# Reading a nanobody interface against an acyl-CoA thioester hydrolase

The target, an acyl-CoA thioester hydrolase from Pseudomonadota: METLKAVAHPWLCDAMGHMNVRFYTAFFDDASSFFVGGLGGGVDQLADAHLGWADVRHVVEFREEIRSGGLLRVCTRVIKVGRTSLTFQHELTGPCGNLHATMEVVSVMFDLEKRQAVPLPDTIRTAAEHLLSQQVD

The starting nanobody: QVQLVETGGGLVQAGGSLRLSCATSGFSVSNYAMGWYRQAPGKERELVASIYAFGLTKYADSVKGRFTISRDNAKNTISLEMNSLKPDDTAVYYCNILRYSTSRSSNWGQGTQVTVSS

Predicted complex (target, then binder):
């Protein structure tokens, strides 16, 4: 699932013309927001029920530097659907499909009033499980 | 400013068809899971069809095979094609992002009335 398109603008880059690693994470965070929104779990959708996502783990791997002006794409896939958690992975690629970086995310559905983890809502679980089943290919 | 404008309702004979449209502004329908809801007099608002950003559709058992939800990302619209309409389908129809609360204070449009006569 494509979750972001971006440009490595010169102001995101160091003096050598390579994108600073902090902006890789910024793009991945944006991609996470689009991903969960697509599952029916966006901030605006959860707010009325006092629910939110709490990220508990990020694992970032850097593969290839991004040059200034580069066109970028993030694709996101489901890794695991837990009872209260969702594990998903972002892949940041260039126009020829070359892999720049990955980030694996573990996020927990959280009841903001009770301050505790709760099961994924059925609509979100169903969507995530559907995506997981399609990724065997 | 988020706006949701439902159109296409009307009076139709049982077995007839209608196509509802939802014009949205203030957000992109391509980024959200969207739904059509309906509310009959004296009843709570219920989800009848949903469409996810990645294209999966789901339907309430009462409308499966008769209703089709679709999305046009370029026009920023959601549509509901309703076929083989029954008197029990009579309700005000609303579109929204998928909601986990049925509160009337949530950001809802005015809806569009569908009336199915026998």
């Amino acid at each position: 699932m494509e979750t972001l398109k971006a440009v490595a603008h010169p102001w995101l880059c160091d003096a050598m013309g390579h994108m600073n690693v902090r902006f890789y994470t910024a793009f991945f965070d944006d991609a996470s927001s689009f991903f969960v929104g697509g599952l029916g779990g966006g901030v605006d959708q959860l707010a009325d029920a006092h629910l939110g996502w709490a990220d508990v783990r990020h694992v970032v791997e850097f593969r290839e530097e991004i040059r200034s002006g580069g066109l970028l794409r993030v694709c996101t896939r489901v890794i695991k659907v837990g009872r209260t958690s969702l594990t998903f992975q972002h892949e940041l690629t260039g126009p020829c499909g070359n892999l720049h970086a990955t980030m694996e995310v573990v996020s927990v559905m959280f009841d903001l009033e009770k301050r505790q983890a709760v099961p994924l809502p059925d609509t979100i679980r169903t969507a995530a499980e559907h995506l997981l089943s399609q990724q065997v290919d | 400013q988020v706006q949701l404008v439902e159109t296409g309702g009307g009076l139709v004979q049982a077995g007839g068809s209608l196509r509802l449209s939802c014009a949205t502004s203030g957000f992109s329908v391509s980024n959200y899971a969207m739904g059509w809801y309906r509310q009959a007099p004296g009843k709570e608002r219920e989800l009848v069809a949903s469409i996810y950003a990645f294209g999966l559709t789901k339907y309430a058992d009462s409308v499966k095979g008769r209703f089709t939800i679709s999305r046009d990302n370029a026009k920023n619209t959601i549509s509901l094609e309703m076929n083989s309409l029954k008197p029990d389908d009579t309700a005000v129809y609303y579109c929204n992002i998928l909601r986990y609360s049925t509160s009337r204070s949530s950001n809802w449009g005015q809806g569009t009335q569908v009336t199915v006569s026998s």

The site is mostly helical. The binder's CDR2 lies against target G38, L39 and the helix spanning T123 to L131. Its CDR3 meets target D44 to D48, with binder Y100 reaching between target L46, P121 and I124, while CDR1 touches target F34 and Q45.

Numbering runs sequentially along each chain, without an antibody scheme. All structures and binding outcomes here are computed, not measured. Each step mutates the incumbent, the best design so far.

## Step 1: N31M/L56Q

Q: What follows from N31M in CDR1 with L56Q in CDR2?

A: The variant is a poorer predicted binder, so the starting design stays. Methionine still touches target F34, and glutamine keeps target H130 while adding L131. A polar amide may suit that leucine poorly, but either mutation could be responsible.

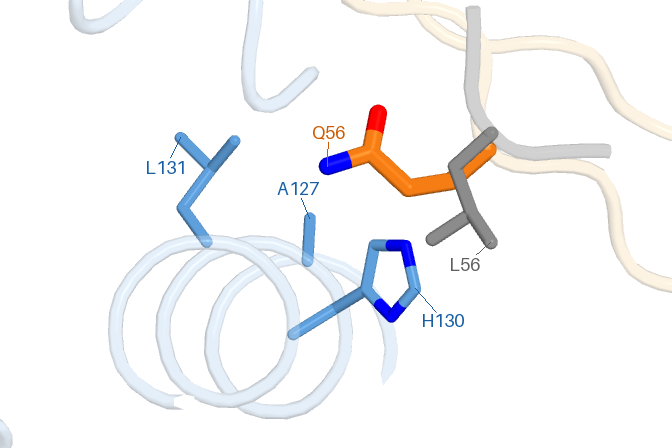
L56Q near target A127, H130 and L131, with the old side chain gray, the new one orange and target residues blue. Throughout, dashed lines are the polar contacts of just the one model drawn; the discussion ignores those that don't recur across predictions.

## Step 2: N31R/K58E

Q: How do the charge changes N31R and K58E fare?

A: The predicted effect is negative, and both are dropped. Arginine keeps target F34 and adds hydrogen bonds to the backbone of target T3 and G38. Glutamate only grazes target T126, where lysine rests, a loss that may outweigh those bonds.

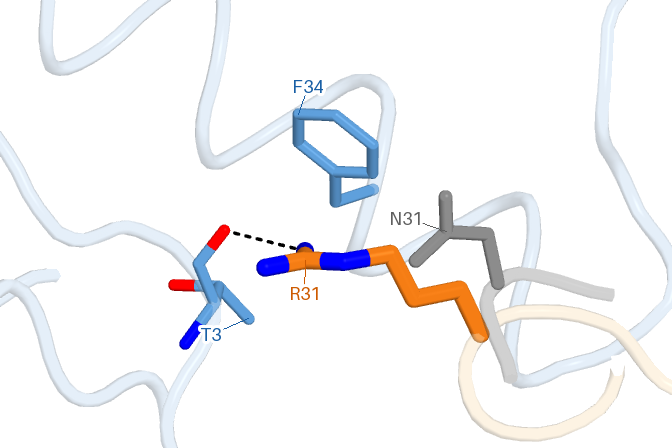
N31R beside target T3 and F34.

## Step 3: Y100F

Q: What happens when Y100F removes a hydroxyl from CDR3?

A: The design is less likely to bind, by the model, and tyrosine stays. The ring keeps its neighbours, but hydrogen bonds to target T123 and the G40 backbone disappear. Nothing replaces them, which probably explains the cost.

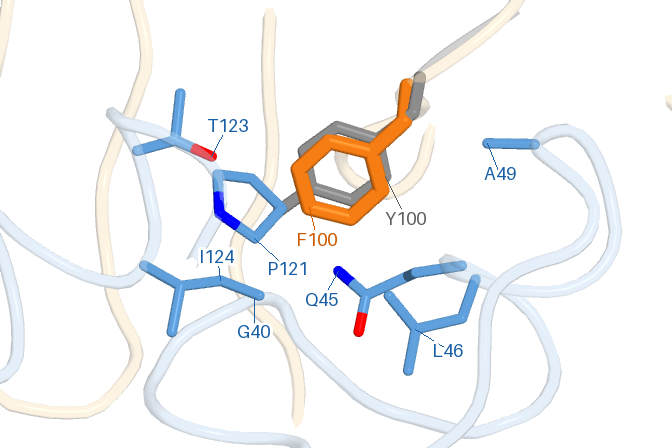
Y100F among target G40, L46, P121, T123 and I124.

## Step 4: A53G/K58L

Q: What do A53G and K58L do together in CDR2?

A: They give a better predicted binder, which becomes the incumbent. Glycine keeps the backbone hydrogen bond to target G38, and binder F54 now touches that residue. Leucine offers target T126 an uncharged, hydrophobic partner. Elsewhere, binder Y100 gains target A49 and loses its bond to T123. The loop may sit more comfortably, though this step cannot divide the credit.

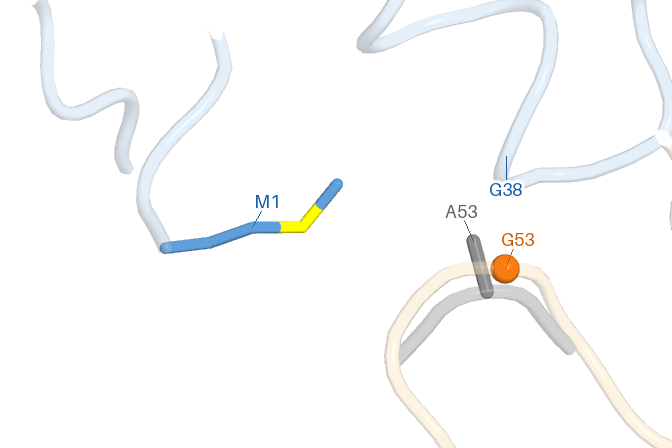
A53G beside target M1 and G38.

## Step 5: L56T/R104H

Q: Where does pairing L56T with R104H in CDR3 lead?

A: It leads to a far poorer predicted binder, and the incumbent stands. Binder R104 hydrogen-bonds to target D48 and H50, whereas histidine finds no lasting contact. Nearby, binder T102 lets go of target A49, suggesting that this stretch of CDR3 loosens. The shorter threonine at 56 also loses target A127.

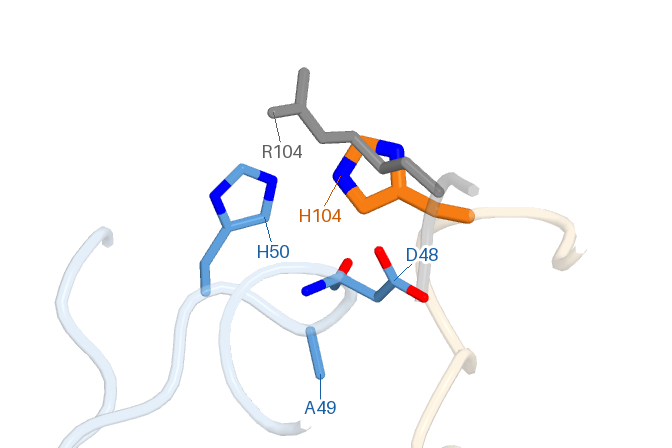
R104H near target D48, A49 and H50.

## Step 6: Y32F/Y100F

Q: What if Y32F in CDR1 accompanies Y100F?

A: The predicted effect is positive, and both mutations carry forward. Binder F32 touches target D44 as well as Q45. Binder F100 gives up the bond to target G40 but adds L46 and L51 to its largely hydrophobic surroundings.

Compare step 3. Here the tyrosine has already lost its bond to target T123, so removing the hydroxyl may cost less. Alternatively, Y32F may supply the gain.

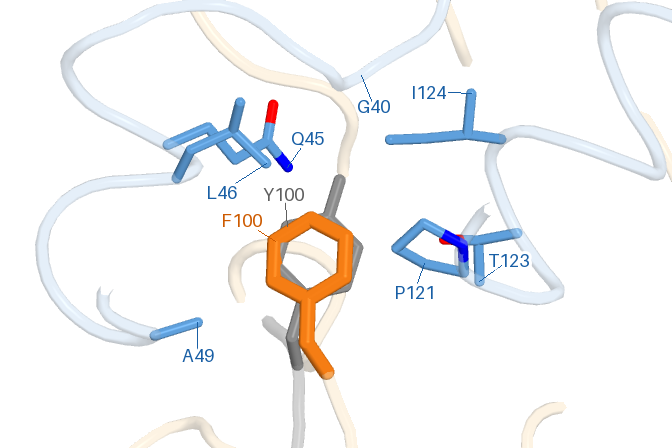
Y100F among target G40, Q45, L46, A49 and I124.

## Step 7: F100Y/R104I

Q: How does the design respond to F100Y with R104I?

A: It is far less likely to bind, by the model, and neither is kept. Tyrosine regains target G40 but loses A49 and L51. Isoleucine still touches target D48, yet lacks arginine's hydrogen bonds to target D48 and H50 and its salt bridge to E113. Losing that network is a plausible cause, as in step 5, though neither step isolates it.

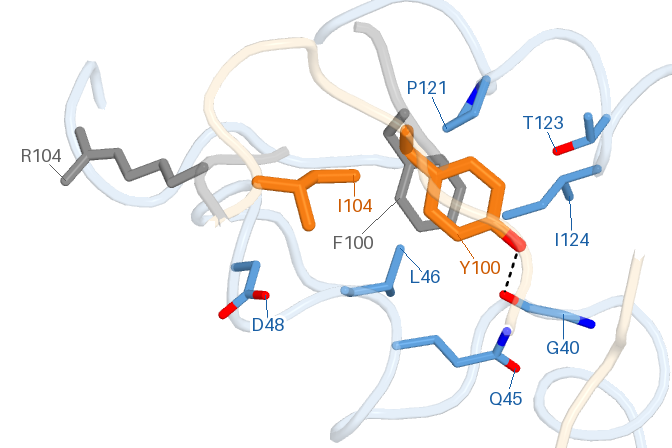
F100Y and R104I with target G40, Q45, L46, D48 and I124.

## Step 8: F100Q

Q: What comes of exchanging a ring for an amide with F100Q?

A: The predicted effect is strongly negative, so phenylalanine stays. Glutamine forms hydrogen bonds with target G40, Q45 and T123 but loses A49 and L51. This pocket appears to value a broad nonpolar ring above added hydrogen bonds.

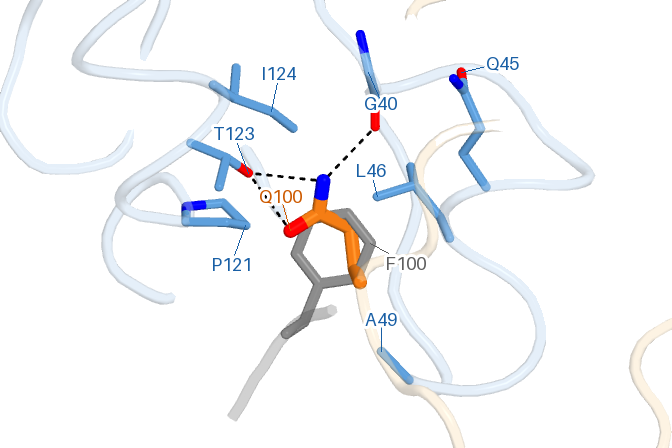
F100Q among target G40, Q45, A49 and T123.

## Step 9: Y52Q/F100Q

Q: And if Y52Q in CDR2 joins F100Q?

A: This is a far poorer predicted binder than the incumbent and is discarded. Binder Q100 repeats its contacts from step 8. Binder Q52 keeps only target A127, losing tyrosine's hold on L39 and T123. Since F100Q is so costly alone, the share due to Y52Q is unclear.

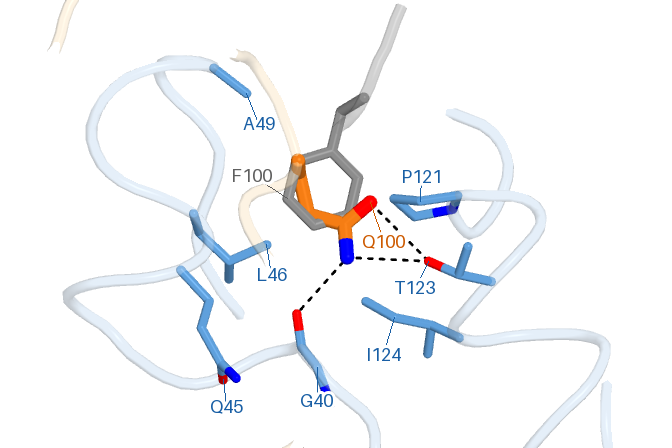
F100Q near target G40, L46, P121 and T123.

## Step 10: G53A

Q: What does one methyl group do when G53A restores it?

A: It makes binding far less likely, by the model, and glycine stays. Alanine loses the backbone hydrogen bond to target G38 and only brushes that residue, while binder Y52 and F54 shift their contacts. The methyl probably obstructs a close backbone approach. Alanine does make this bond in the starting design, so the penalty seems to depend on the surrounding residues.

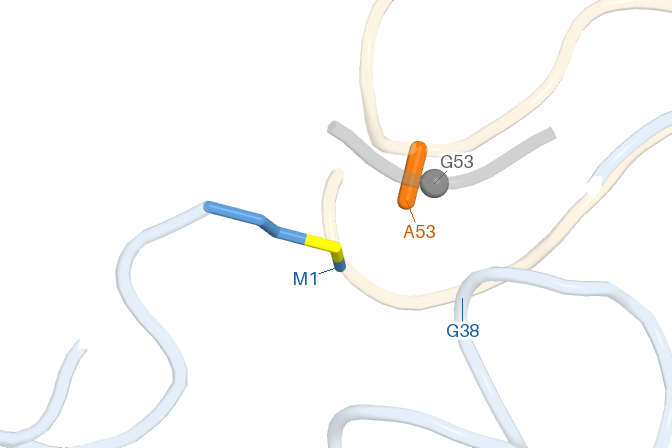
G53A beside target M1 and G38.

## Step 11: T102L

Q: How does CDR3 respond to T102L?

A: The result is a far poorer predicted binder, and it is set aside. Threonine touches target A49 and hydrogen-bonds to its backbone, while leucine makes no stable contact. Binder F100 also loses target A49, and binder R104 loses a backbone bond to target D48. A bulkier side chain without a hydroxyl seems to unsettle its neighbours.

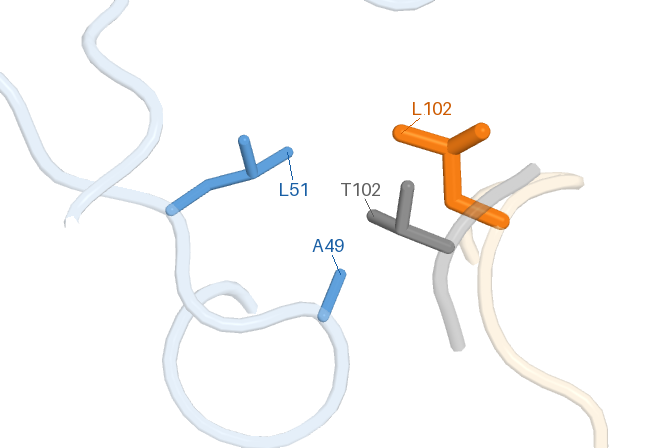
T102L near target A49 and L51.

## Step 12: Y52T/F100Y

Q: What is the effect of Y52T with F100Y?

A: The predicted effect is strongly negative, leaving the incumbent in place. Threonine keeps target L39 and bonds to the G38 backbone, but no longer reaches T123 or A127. Tyrosine at 100 again trades target A49 and L51 for G40. Binder L58 loses target A127 and H130, so a looser fit along that helix may contribute.

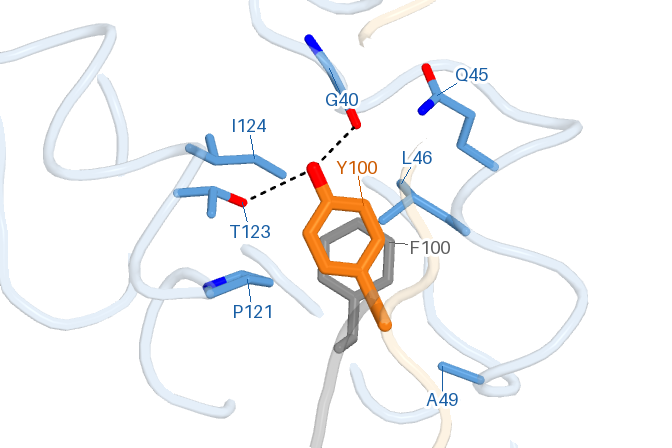
F100Y among target G40, Q45, L46 and A49.

## Step 13: T102S

Q: What happens when T102S trims away a methyl?

A: The design is more likely to bind, by the model, and becomes the incumbent. Serine keeps the hydrogen bond to the target A49 backbone without threonine's packing, and the backbone of binder L98 gains a bond to target Q45. Together with step 11, this suggests that the position favors a hydroxyl with little bulk.

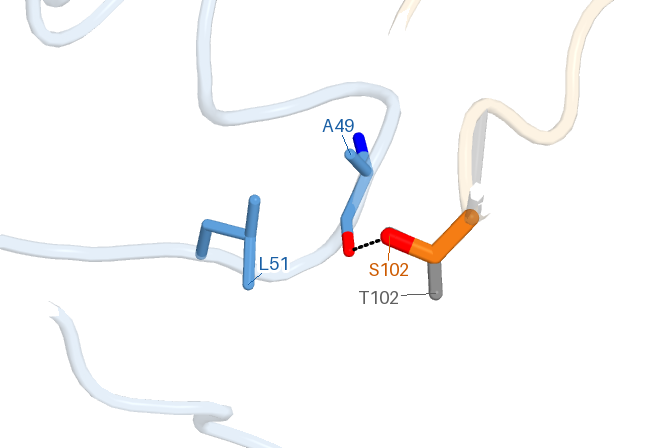
T102S near target A49 and L51.

## Step 14: Y52W/F100G

Q: What results from enlarging one ring and removing another with Y52W/F100G?

A: The variant is a far poorer predicted binder and is not kept. The model cannot place it reliably, so contacts offer no explanation. Glycine would presumably leave the pocket empty, and tryptophan might crowd its neighbours.

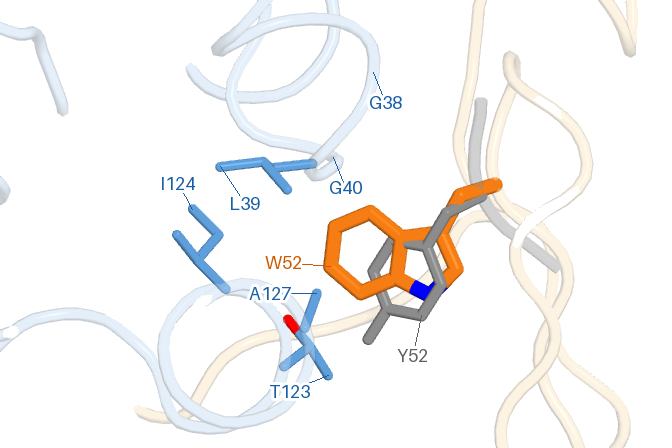
Y52W laid onto the incumbent's pose, near target L39, T123 and A127.

## Step 15: L56Y/I97Y

Q: How do the added aromatic rings of L56Y and I97Y fare?

A: The predicted effect is negative, and the incumbent remains. Binder position 56 still meets target A127, H130 and L131, and position 97 still meets target Q45. Binder R104 loses its packing against target D48, but otherwise the contacts explain little.

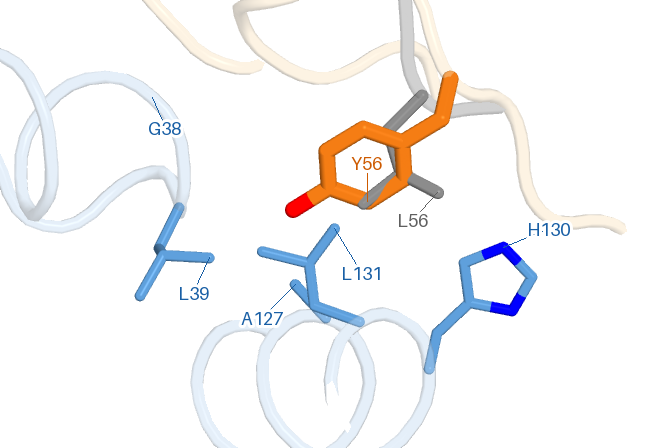
L56Y near target A127, H130 and L131.

## The resulting design

The best design, from step 13, carries Y32F/A53G/K58L/Y100F/T102S. It is a far better predicted binder than the start, with a confidently modelled interface.

Its sequence: QVQLVETGGGLVQAGGSLRLSCATSGFSVSNFAMGWYRQAPGKERELVASIYGFGLTLYADSVKGRFTISRDNAKNTISLEMNSLKPDDTAVYYCNILRFSSSRSSNWGQGTQVTVSS

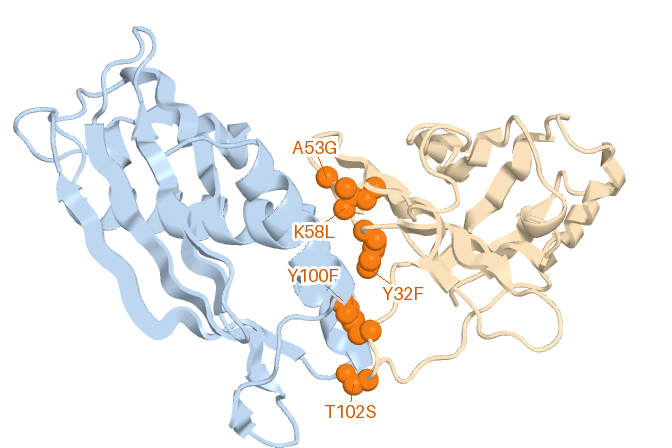
The whole final complex, with the target pale blue, the binder pale orange and side chains that differ from the start as orange spheres.

## What this target wants from a binder

In the binder's CDR3, the predictions favor phenylalanine at 100, against target Q45, L46, A49, P121 and I124, although tyrosine does better in the starting background. They favor a small hydroxyl side chain at 102 for the target A49 backbone. Arginine at 104 appears suited to target D48, H50 and E113, with binder R99 and S105 also engaging D48.

In CDR2, they favor glycine at 53 against target G38, flanked by the aromatic binder residues Y52 and F54. Leucines at 56 and 58 cover the target helix from T126 to L131, and in CDR1, F32 meets target D44 and Q45. Support for positions 32, 52, 56, 58 and 104 comes from paired mutations, and for 54 from contacts alone.

The predictions argue against removing the ring at 100, adding bulk at 53 or 102, and, less certainly, replacing binder Y52 or R104. Added hydrogen bonds do not reliably make up for a poorer fit, and a mutation's predicted effect can depend on the changes that accompany it.